How can a small protein grip a helical surface crowded with glutamates and aspartates? Carboxylates are costly to pull out of water, and here they lie among patches of hydrocarbon, so a partner has two kinds of chemistry to satisfy. The target is an Hpt domain-containing protein from Tranquillimonas rosea, and the binder is a 64-residue minibinder with two helices.

Target sequence: MNRASSQAQFDGQVSAIRDQFLAGLPDRILEMEALCVALRRAPDRGRIDQLGMHLHKIAGIAGSLGYARLGETARRADATVSQAPAEASAAALWHEIEAQVEQCLDDMEDALDALDRSA

Starting binder sequence: MSEPEGKMLSRFPRLIPGGERQVARAEEEVRRAGGPMPPLERKLREAREALVRIKIRVKEILAA

Modelled complex:
Amino acid sequence: MNRASSQAQFDGQVSAIRDQFLAGLPDRILEMEALCVALRRAPDRGRIDQLGMHLHKIAGIAGSLGYARLGETARRADATVSQAPAEASAAALWHEIEAQVEQCLDDMEDALDALDRSA
Amino acid sequence: MSEPEGKMLSRFPRLIPGGERQVARAEEEVRRAGGPMPPLERKLREAREALVRIKIRVKEILAA
């Protein structure tokens, strides 16, 4: 009865990681939306850096879980924030990443919507 | 005045209906089991709690 395969164990581990990522998406979406609402009213570097932390975490895993556009968009926005000098204009930086952040939010909501349909 | 959480947070309407579907699915699982089972009851409780948290957070964001 030693039929457990390395492929079956690997698939189970990836599925568990994906489930954990998806389970955390509602909170991540809500926190990123709150940051975006505040940034549209008044850009500030602290909130941009908080978005960068979210983008960095998404970029680190989303592609390997099959969310390719989400991962790539997050990677580009993360790079923009990470490479910005400390004295960069917050308004200019926010305007540079805003569309990419909105795309990430859309892709995360699409991932949740696809999960609901697969039930 | 009686519209759902309005156009200010159009991105959030999907999270609330999504949470409602998760609760409904968990309720159906309990019904299909012919009565409560601890793992299914836990899943239902967790789905309900998650939806409450989403609604509270959306309300906070709208108030800011």
């Amino acid at each position: 009865m030693n039929r457990a395969s390395s492929q079956a164990q690997f698939d189970g581990q990836v599925s568990a990681i994906r489930d954990q990522f998806l389970a955390g998406l509602p909170d991540r979406i809500l926190e990123m939306e709150a940051l975006c609402v505040a940034l549209r009213r008044a850009p500030d570097r602290g909130r941009i850096d908080q978005l960068g932390m979210h983008l960095h975490k998404i970029a680190g895993i989303a592609g390997s879980l099959g969310y390719a556009r989400l991962g790539e968009t997050a990677r580009r926005a993360d790079a923009t924030v990470s490479q910005a000098p400390a004295e960069a204009s917050a308004a200019a930086l926010w305007h540079e990443i805003e569309a990419q952040v909105e795309q990430c939010l859309d892709d995360m909501e699409d991932a949740l919507d696809a999960l609901d349909r697969s039930a | 005045m009686s519209e759902p959480e309005g156009k200010m947070l159009s991105r959030f309407p999907r999270l609330i209906p999504g949470g409602e579907r998760q609760v409904a699915r968990a309720e159906e699982e309990v019904r299909r089991a012919g009565g409560p089972m601890p793992p299914l009851e836990r899943k239902l409780r967790e789905a309900r709690e998650a939806l409450v948290r989403i609604k509270i957070r959306v309300k906070e964001i709208l108030a800011a």

All structures and outcomes here are computed predictions, plausible but untested by experiment. Each round makes several swaps in the current lead, initially the starting binder.

Round 1 tries E3P/Q22S/V58S. The binder's Glu3 has no steady contact, Gln22 hydrogen-bonds to target Asp116, and Val58 grazes target Leu30. Does the variant hold on as well as before?

Result: No, it is predicted to hold far less well, and no reliable pose emerges. Serine may be too short to replace either contact, but the swaps cannot be separated.

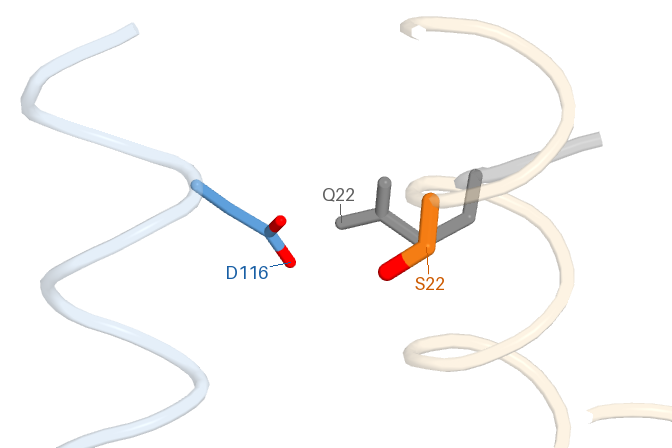
Q22S beside target Asp116, with the old side chain gray, the new one orange and target residues blue. Only one of the repeated predictions is pictured each time, with dashes for its possible hydrogen bonds; the discussion ignores those that don't recur across predictions.

Round 2 tries K7R/Q22S/V58S. The binder's Lys7 has no lasting partner, while Gln22 and Val58 again meet target Asp116 and Leu30. Is this a gain or a loss for binding?

Result: Seemingly a large loss, with no dependable modelled pose. Suspicion falls on the serine swaps shared with round 1.

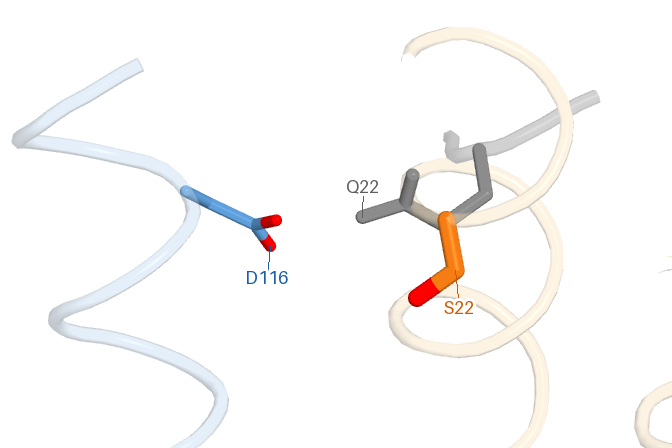
Q22S shown with target Asp116.

Round 3 tries R11H/R14M/Q22K. On the binder's first helix, Arg11 forms salt bridges with target Glu33, Glu102 and Asp106, Arg14 with Glu109 and Asp110, and Gln22 bonds to Asp116. Keep, cut or indifferent?

Result: Cut; predicted binding worsens greatly and the placement is uncertain. Methionine and a mostly neutral histidine probably cannot satisfy the acids as arginine does.

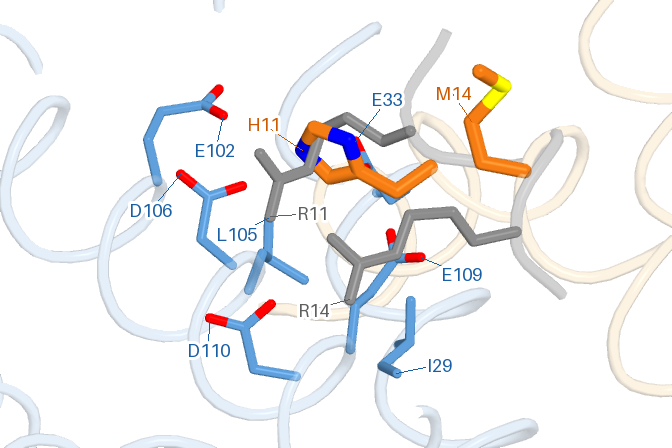
R11H/R14M overlaid on the earlier pose, near target Glu33, Glu102, Asp106, Glu109 and Asp110.

Round 4 tries F12Y/R14G/Q22H. The binder's Phe12 rests against target Glu33, Arg14 pairs with Glu109 and Asp110, and Gln22 reaches Asp116. Is binding strengthened, weakened or preserved?

Result: Greatly weakened, by this estimate, with no trustworthy pose. Glycine removes a charge and tends to loosen helices, though the other swaps may contribute.

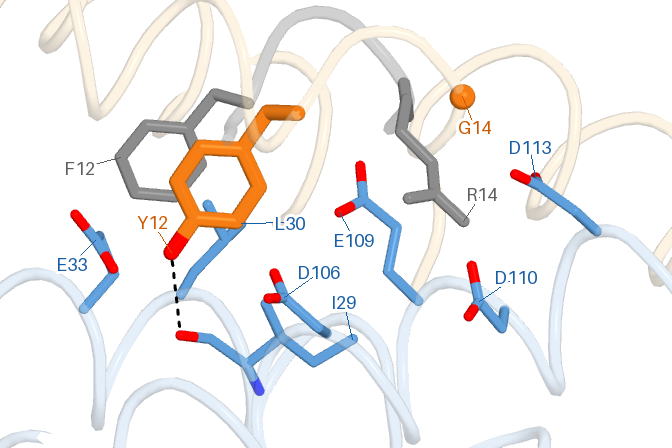
R14G/F12Y near target Leu30, Glu33, Glu109 and Asp110.

Round 5 tries R11I/L15F/R25D. The binder's Arg11 sits among the target's acids, Leu15 lies on target Pro26, Ile29 and Leu30, and Arg25 touches Ala119. How does the variant compare with the current lead?

Result: It is expected to bind far worse, and finds no settled position. Losing two arginines and adding an aspartate should reduce attraction to this acidic face, and phenylalanine may crowd the hydrophobic patch.

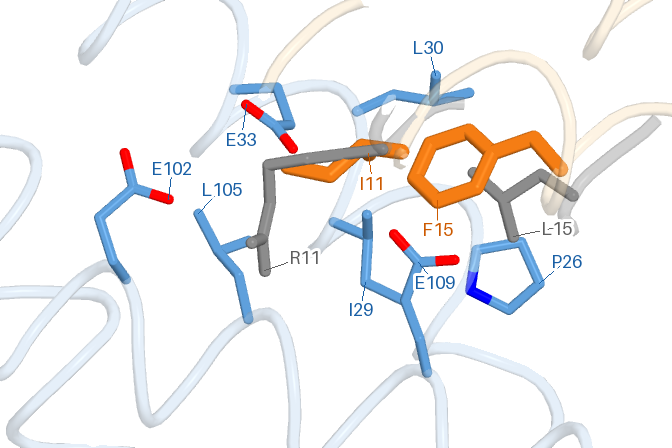
R11I/L15F overlaid on the earlier pose, near target Pro26, Ile29, Leu30, Glu33 and Glu102.

Round 6 tries R11I/R14Y/I61V. The binder's Arg11 and Arg14 engage the target's carboxylates, while Ile61, on the second helix, covers target Leu30 and Ala34. Is the binder improved?

Result: It appears not; predicted binding falls sharply and the pose is unreliable. Neither isoleucine nor tyrosine can form a salt bridge, and valine offers less packing surface.

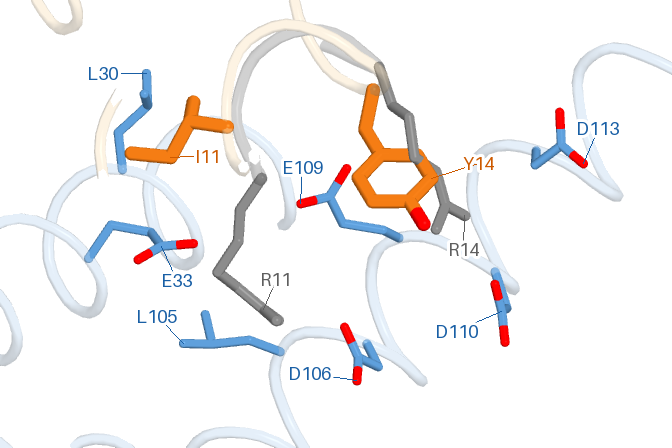
R11I/R14Y overlaid on the earlier pose, near target Glu33, Asp106, Glu109 and Asp110.

Round 7 tries R57F/I61V/A64Q. The binder's Arg57 lies across target Leu30 and pairs with Glu31, Ile61 covers Leu30 and Ala34, and the terminal Ala64 has a backbone hydrogen bond with target Arg41. Does the variant hold on as well?

Result: No, its predicted grip is much poorer, with no clear pose. The first helix is unchanged, suggesting that this end of the binder matters too.

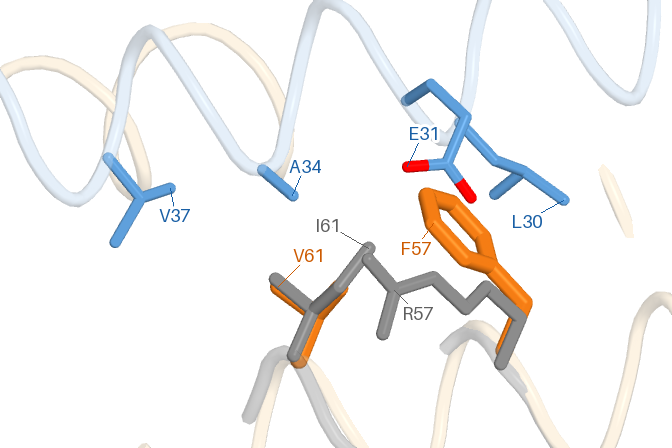
R57F/I61V overlaid on the earlier pose, near target Leu30, Glu31 and Ala34.

Round 8 tries S10R/R14K/K55R. The binder's Ser10 and Lys55 lack steady contacts, and Arg14 bridges target Glu109 and Asp110. Gain or loss?

Result: A large predicted loss, without a credible pose, despite the added positive charge. Lysine may lack the broad hydrogen-bonding reach of arginine's guanidinium, although R14K is not tested alone.

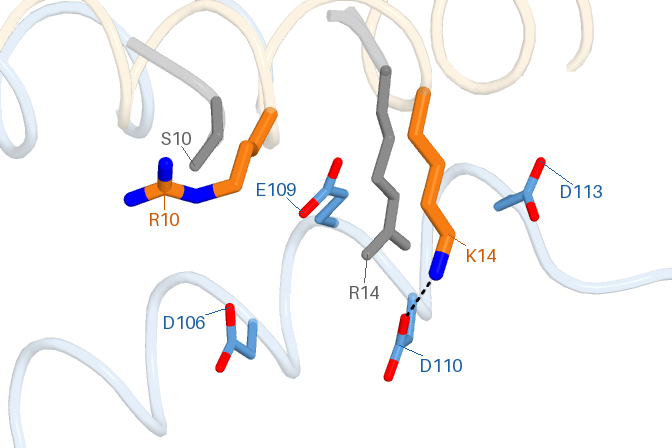
R14K/S10R near target Asp106, Glu109, Asp110 and Asp113.

Round 9 tries L9F/R14G/R25E. The binder's Leu9 has no regular partner, Arg14 pairs with target Glu109 and Asp110, and Arg25 touches Ala119. Should these be kept, cut or shrugged at?

Result: Cut; modelled binding is far worse and the placement doubtful. Removing Arg14 and reversing a charge plausibly weakens attraction to the acids.

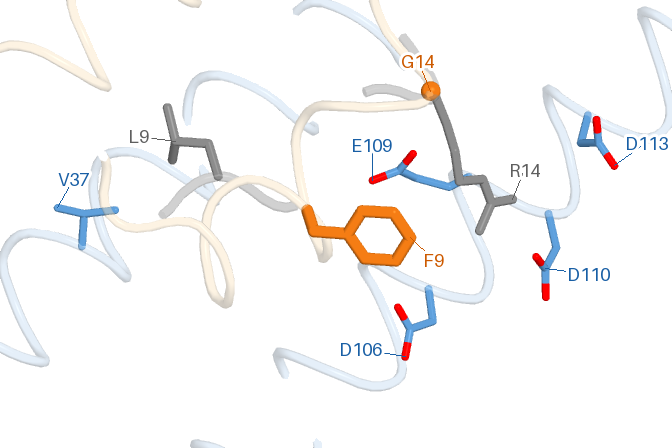
R14G/L9F overlaid on the earlier pose, near target Val37, Glu109 and Asp110.

Round 10 tries E3P/G18M/G19A, all in the binder's first helix. None of Glu3, Gly18 and Gly19 contacts the target steadily. Does this strengthen, weaken or preserve binding?

Result: It strengthens it greatly, by this estimate, and the variant becomes the current lead. Met18 nestles against target Ile29, Glu109 and Leu112, while Pro3 and Ala19 make no lasting contact. The pose shifts: the binder's Arg11 gains target Glu109 and Phe12 gains Ala34, while Arg14 loses Asp110 and Ile61 leaves Leu30. Methionine probably covers hydrophobic surface that glycine left bare, and replacing both glycines may steady the helix.

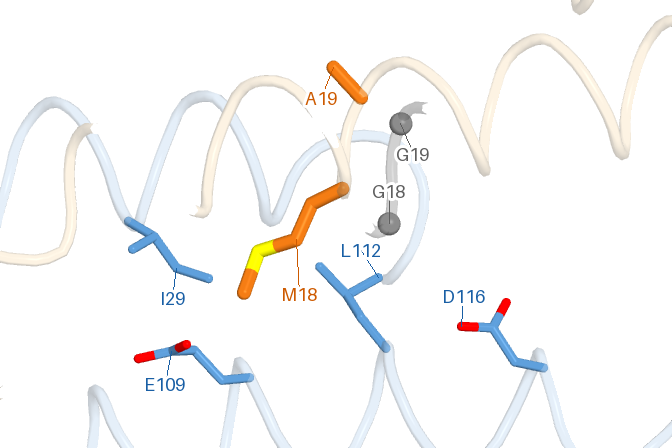
G18M/G19A near target Ile29, Glu109, Leu112 and Asp116.

Round 11 tries K7R/L9R/P39V/I56T. The binder's Lys7 and Leu9 in the first helix, and Pro39 and Ile56 in the second, all lack steady target contacts. How does the variant compare with the current lead?

Result: It is predicted to bind better, and all four swaps carry forward. Arg9 just brushes target Glu33 and the others remain unengaged, so contacts explain little. Extra positive charge may help at a distance.

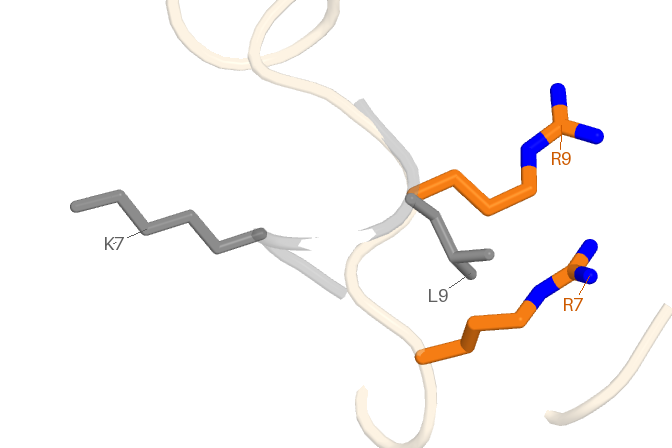
K7R/L9R with the old binder overlaid on the new pose, and no target residue near enough to draw.

Round 12 tries M37D/V58S/L62I. The binder's loop residue Met37 and second-helix Leu62 have no steady partners, and Val58 grazes target Leu30. Is the binder improved?

Result: It appears not; computed binding is much worse. None of the new residues engages the target, and the pose moves. The binder's Arg14 regains target Asp110, but Phe12 leaves Ala34 and Val37, and Arg11 loses a backbone hydrogen bond with Glu33. Serine may undermine the packing around Leu30.

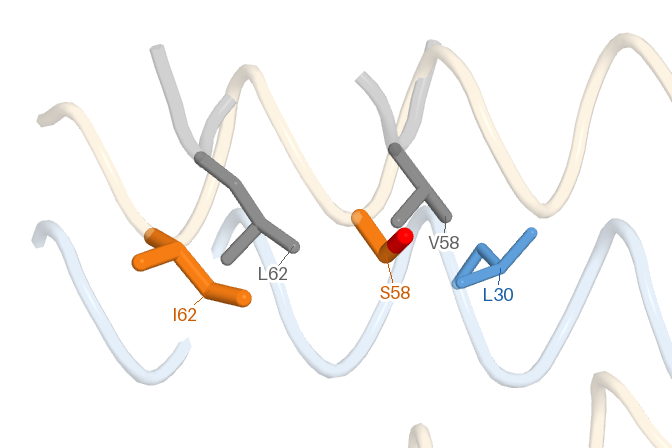
V58S/L62I beside target Leu30.

Round 13 tries E46L/V52T/V58S on the second helix. The binder's Glu46 and Val52 have no steady contacts, and Val58 skims target Leu30. Does the variant hold on as well?

Result: No, it is predicted to hold far less well, even though the binder's Ile61 gains target Ala34. None of the new residues makes steady contact. V58S has now accompanied four large losses, suggesting that valine supports the fold or the interface edge more than its light contact implies.

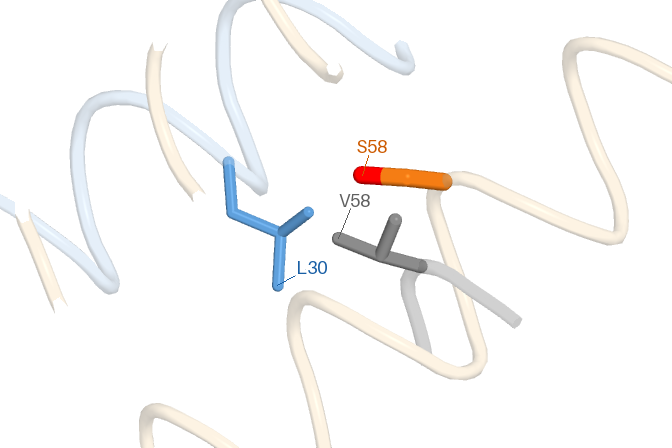
V58S beside target Leu30.

Round 14 tries P13A/Q22S/L62I. The binder's Pro13 and Leu62 lack steady contacts, and Gln22 now hydrogen-bonds to the backbone of target Leu22. Gain or loss?

Result: Seemingly a gain in predicted binding, and this becomes the current lead. None of the new residues engages the target, but the pose shifts. The binder's Pro4 meets target Arg40, Arg7 pairs with Glu102 and Met8 settles on Glu33, while Arg11 gives up some contact with Glu33 and its salt bridge to Glu109. Removing proline may let the first helix lie more favorably. Q22S and L62I are evidently tolerable here, which adds to the suspicion of V58S.

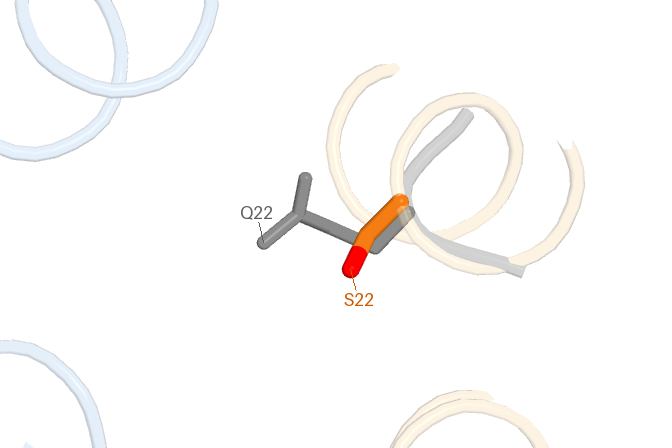
Q22S with the old binder overlaid on the new pose, and no target residue near enough to draw.

Round 15 tries P4Q/R7Y/R11Q/A64S. The binder's Pro4 touches target Arg40, Arg7 pairs with Glu102, Arg11 bridges Glu33, Glu102 and Asp106, and Ala64 has its backbone bond with Arg41. Keep, cut or indifferent?

Result: Cut; predicted binding drops steeply and no firm pose remains. Tyrosine and glutamine can donate hydrogen bonds, but probably cannot offset the clustered negative charge.

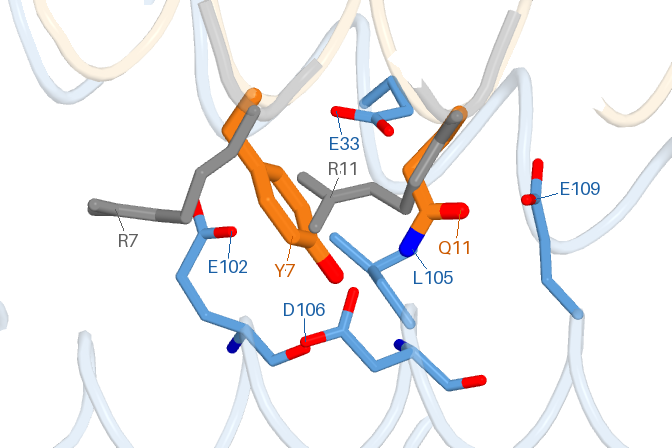
R11Q/R7Y overlaid on the earlier pose, near target Glu33, Glu102 and Asp106.

Round 16 tries P4Y/R7H/R11N. The binder's Pro4 again starts against target Arg40, with Arg7 and Arg11 sharing Glu102 and Arg11 also reaching Glu33 and Asp106. Is binding strengthened, weakened or preserved?

Result: Much weakened, by this estimate. Tyr4 has no steady partner, His7 only skims target Glu102 and Asp106, and Asn11 hydrogen-bonds to Glu33. The binder's Met8 and Ile54 also lose packing. Shorter, largely neutral side chains seem poor substitutes for the salt bridges.

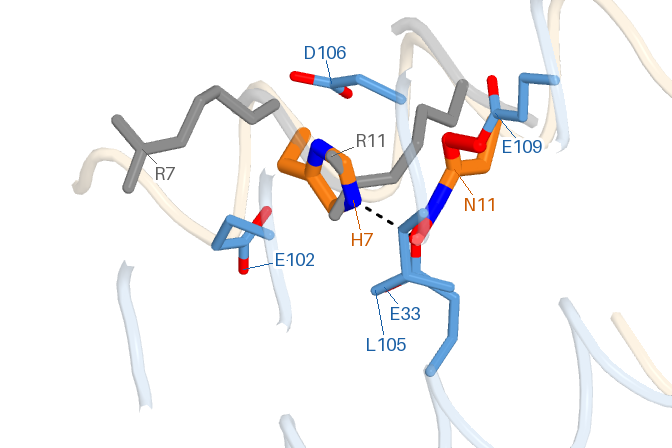
R11N/R7H near target Glu33, Glu102 and Asp106.

Round 17 tries G6Q/M8V/S10D. The binder's Gly6 and Ser10 lack steady contacts, and Met8 lies against target Glu33 and Val37. How does the variant compare with the current lead?

Result: It is expected to bind worse. Val8 keeps the same partners, while Gln6 and Asp10 find none. The binder's Arg11 regains a salt bridge to target Glu109, but Leu15 leaves Pro26 and Arg7 approaches the like-charged Arg40. That repulsion, or an added aspartate near an acidic face, could explain the decline.

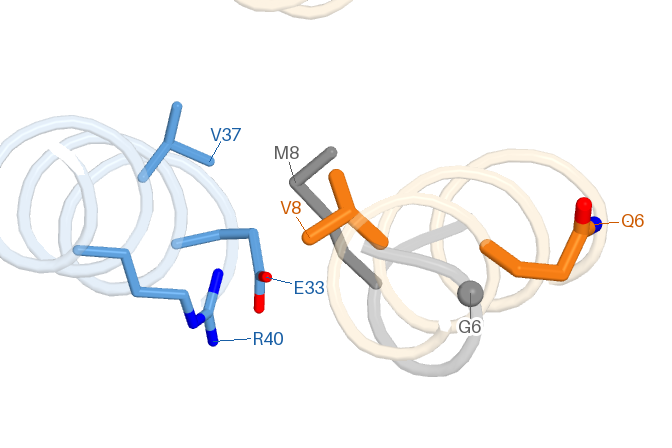
M8V/G6Q near target Glu33, Val37 and Arg40.

Round 18 tries R11H/R14H/I54W/I61L. The binder's Arg11 bridges target Glu33, Glu102 and Asp106, and Arg14 bridges Glu109, Asp110 and Asp113. Ile54 covers target Pro26 and Leu30, and Ile61 covers Leu30 and Ala34. Is the binder improved?

Result: It appears not; modelled binding is far worse. His11 hydrogen-bonds to target Asp106 and His14 to Glu109. Trp54 keeps its packing and bonds to Asp27, while Leu61 rests on Glu33 and Ala34. These contacts apparently cannot repay the lost salt bridges, and the binder's Pro4 and Met8 lose packing too.

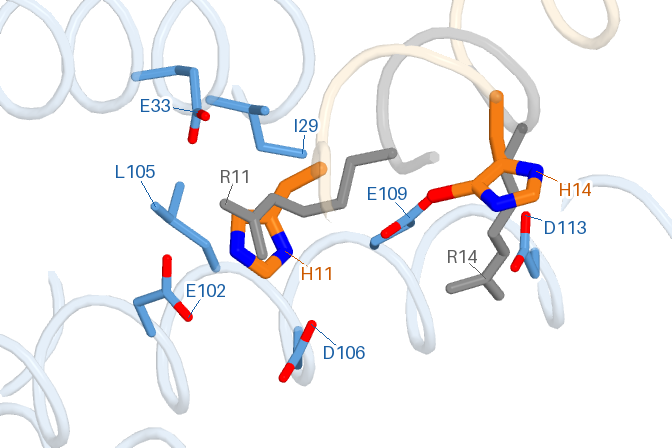
R11H/R14H near target Glu33, Glu102, Asp106, Glu109 and Asp113.

Round 19 tries R14Q/R53M/I61V. The binder's Arg14 pairs with target Glu109, Asp110 and Asp113, Arg53 pairs with Asp27, and Ile61 covers Leu30 and Ala34. Does the variant hold on as well?

Result: No, it is predicted to hold far less well, with no reliable pose. Each helix loses a positive charge, a likely cause, though the smaller valine may share the blame.

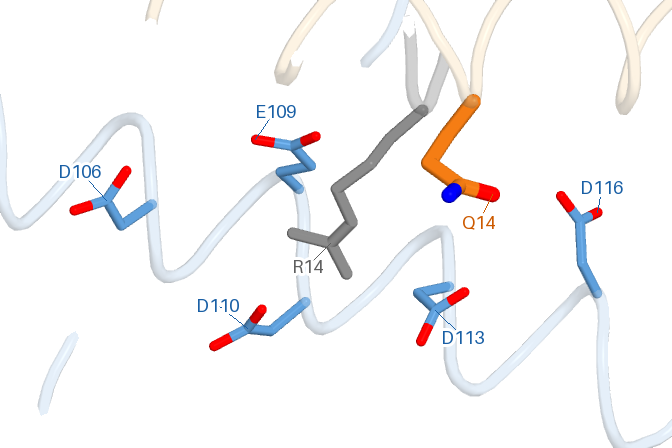
R14Q near target Glu109, Asp110 and Asp113.

The best design is the lead from round 14, carrying E3P/K7R/L9R/P13A/G18M/G19A/Q22S/P39V/I56T/L62I. It is predicted to bind far better than the start, with a confidently modelled interface.

Final binder sequence: MSPPEGRMRSRFARLIPMAERSVARAEEEVRRAGGPMPVLERKLREAREALVRIKTRVKEIIAA

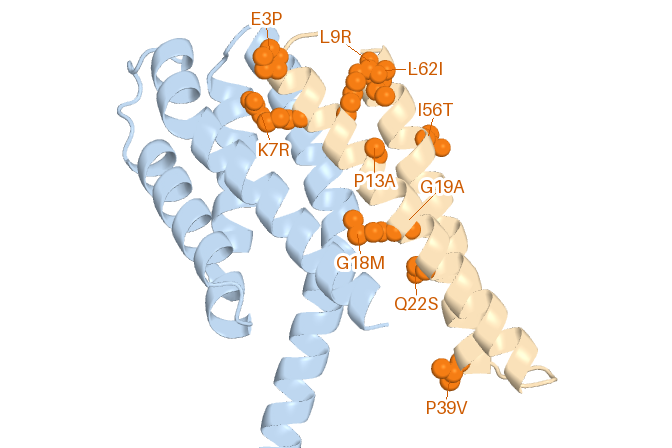
The final complex, with the target pale blue, the binder pale orange and side chains that differ from the start as orange spheres.

The predictions favor a binder that meets this target's acids with arginine. Arg11, facing target Glu33, Glu102 and Asp106, and Arg14, facing Glu109, Asp110 and Asp113, look central: every variant replacing either fares far worse, though always alongside other swaps. The binder's Arg7 pairs with target Glu102, Arg21 and Arg25 with Asp116, Arg53 with Asp27, and Arg57 with Glu31.

Between the charges, the predictions favor hydrophobic side chains. The binder's Phe12, Leu15, Ile54 and Ile61 surround target Leu30, Met8 covers Val37, and Met18 lies against Leu112. Pro4 on target Arg40 and the Ala64 backbone bond with Arg41 complete the edge. Gains also accompany removing glycine and proline from the middle of the first helix. The predictions argue against neutral or shorter replacements for the central arginines, new acidic residues near this face, and serine in place of the binder's Val58.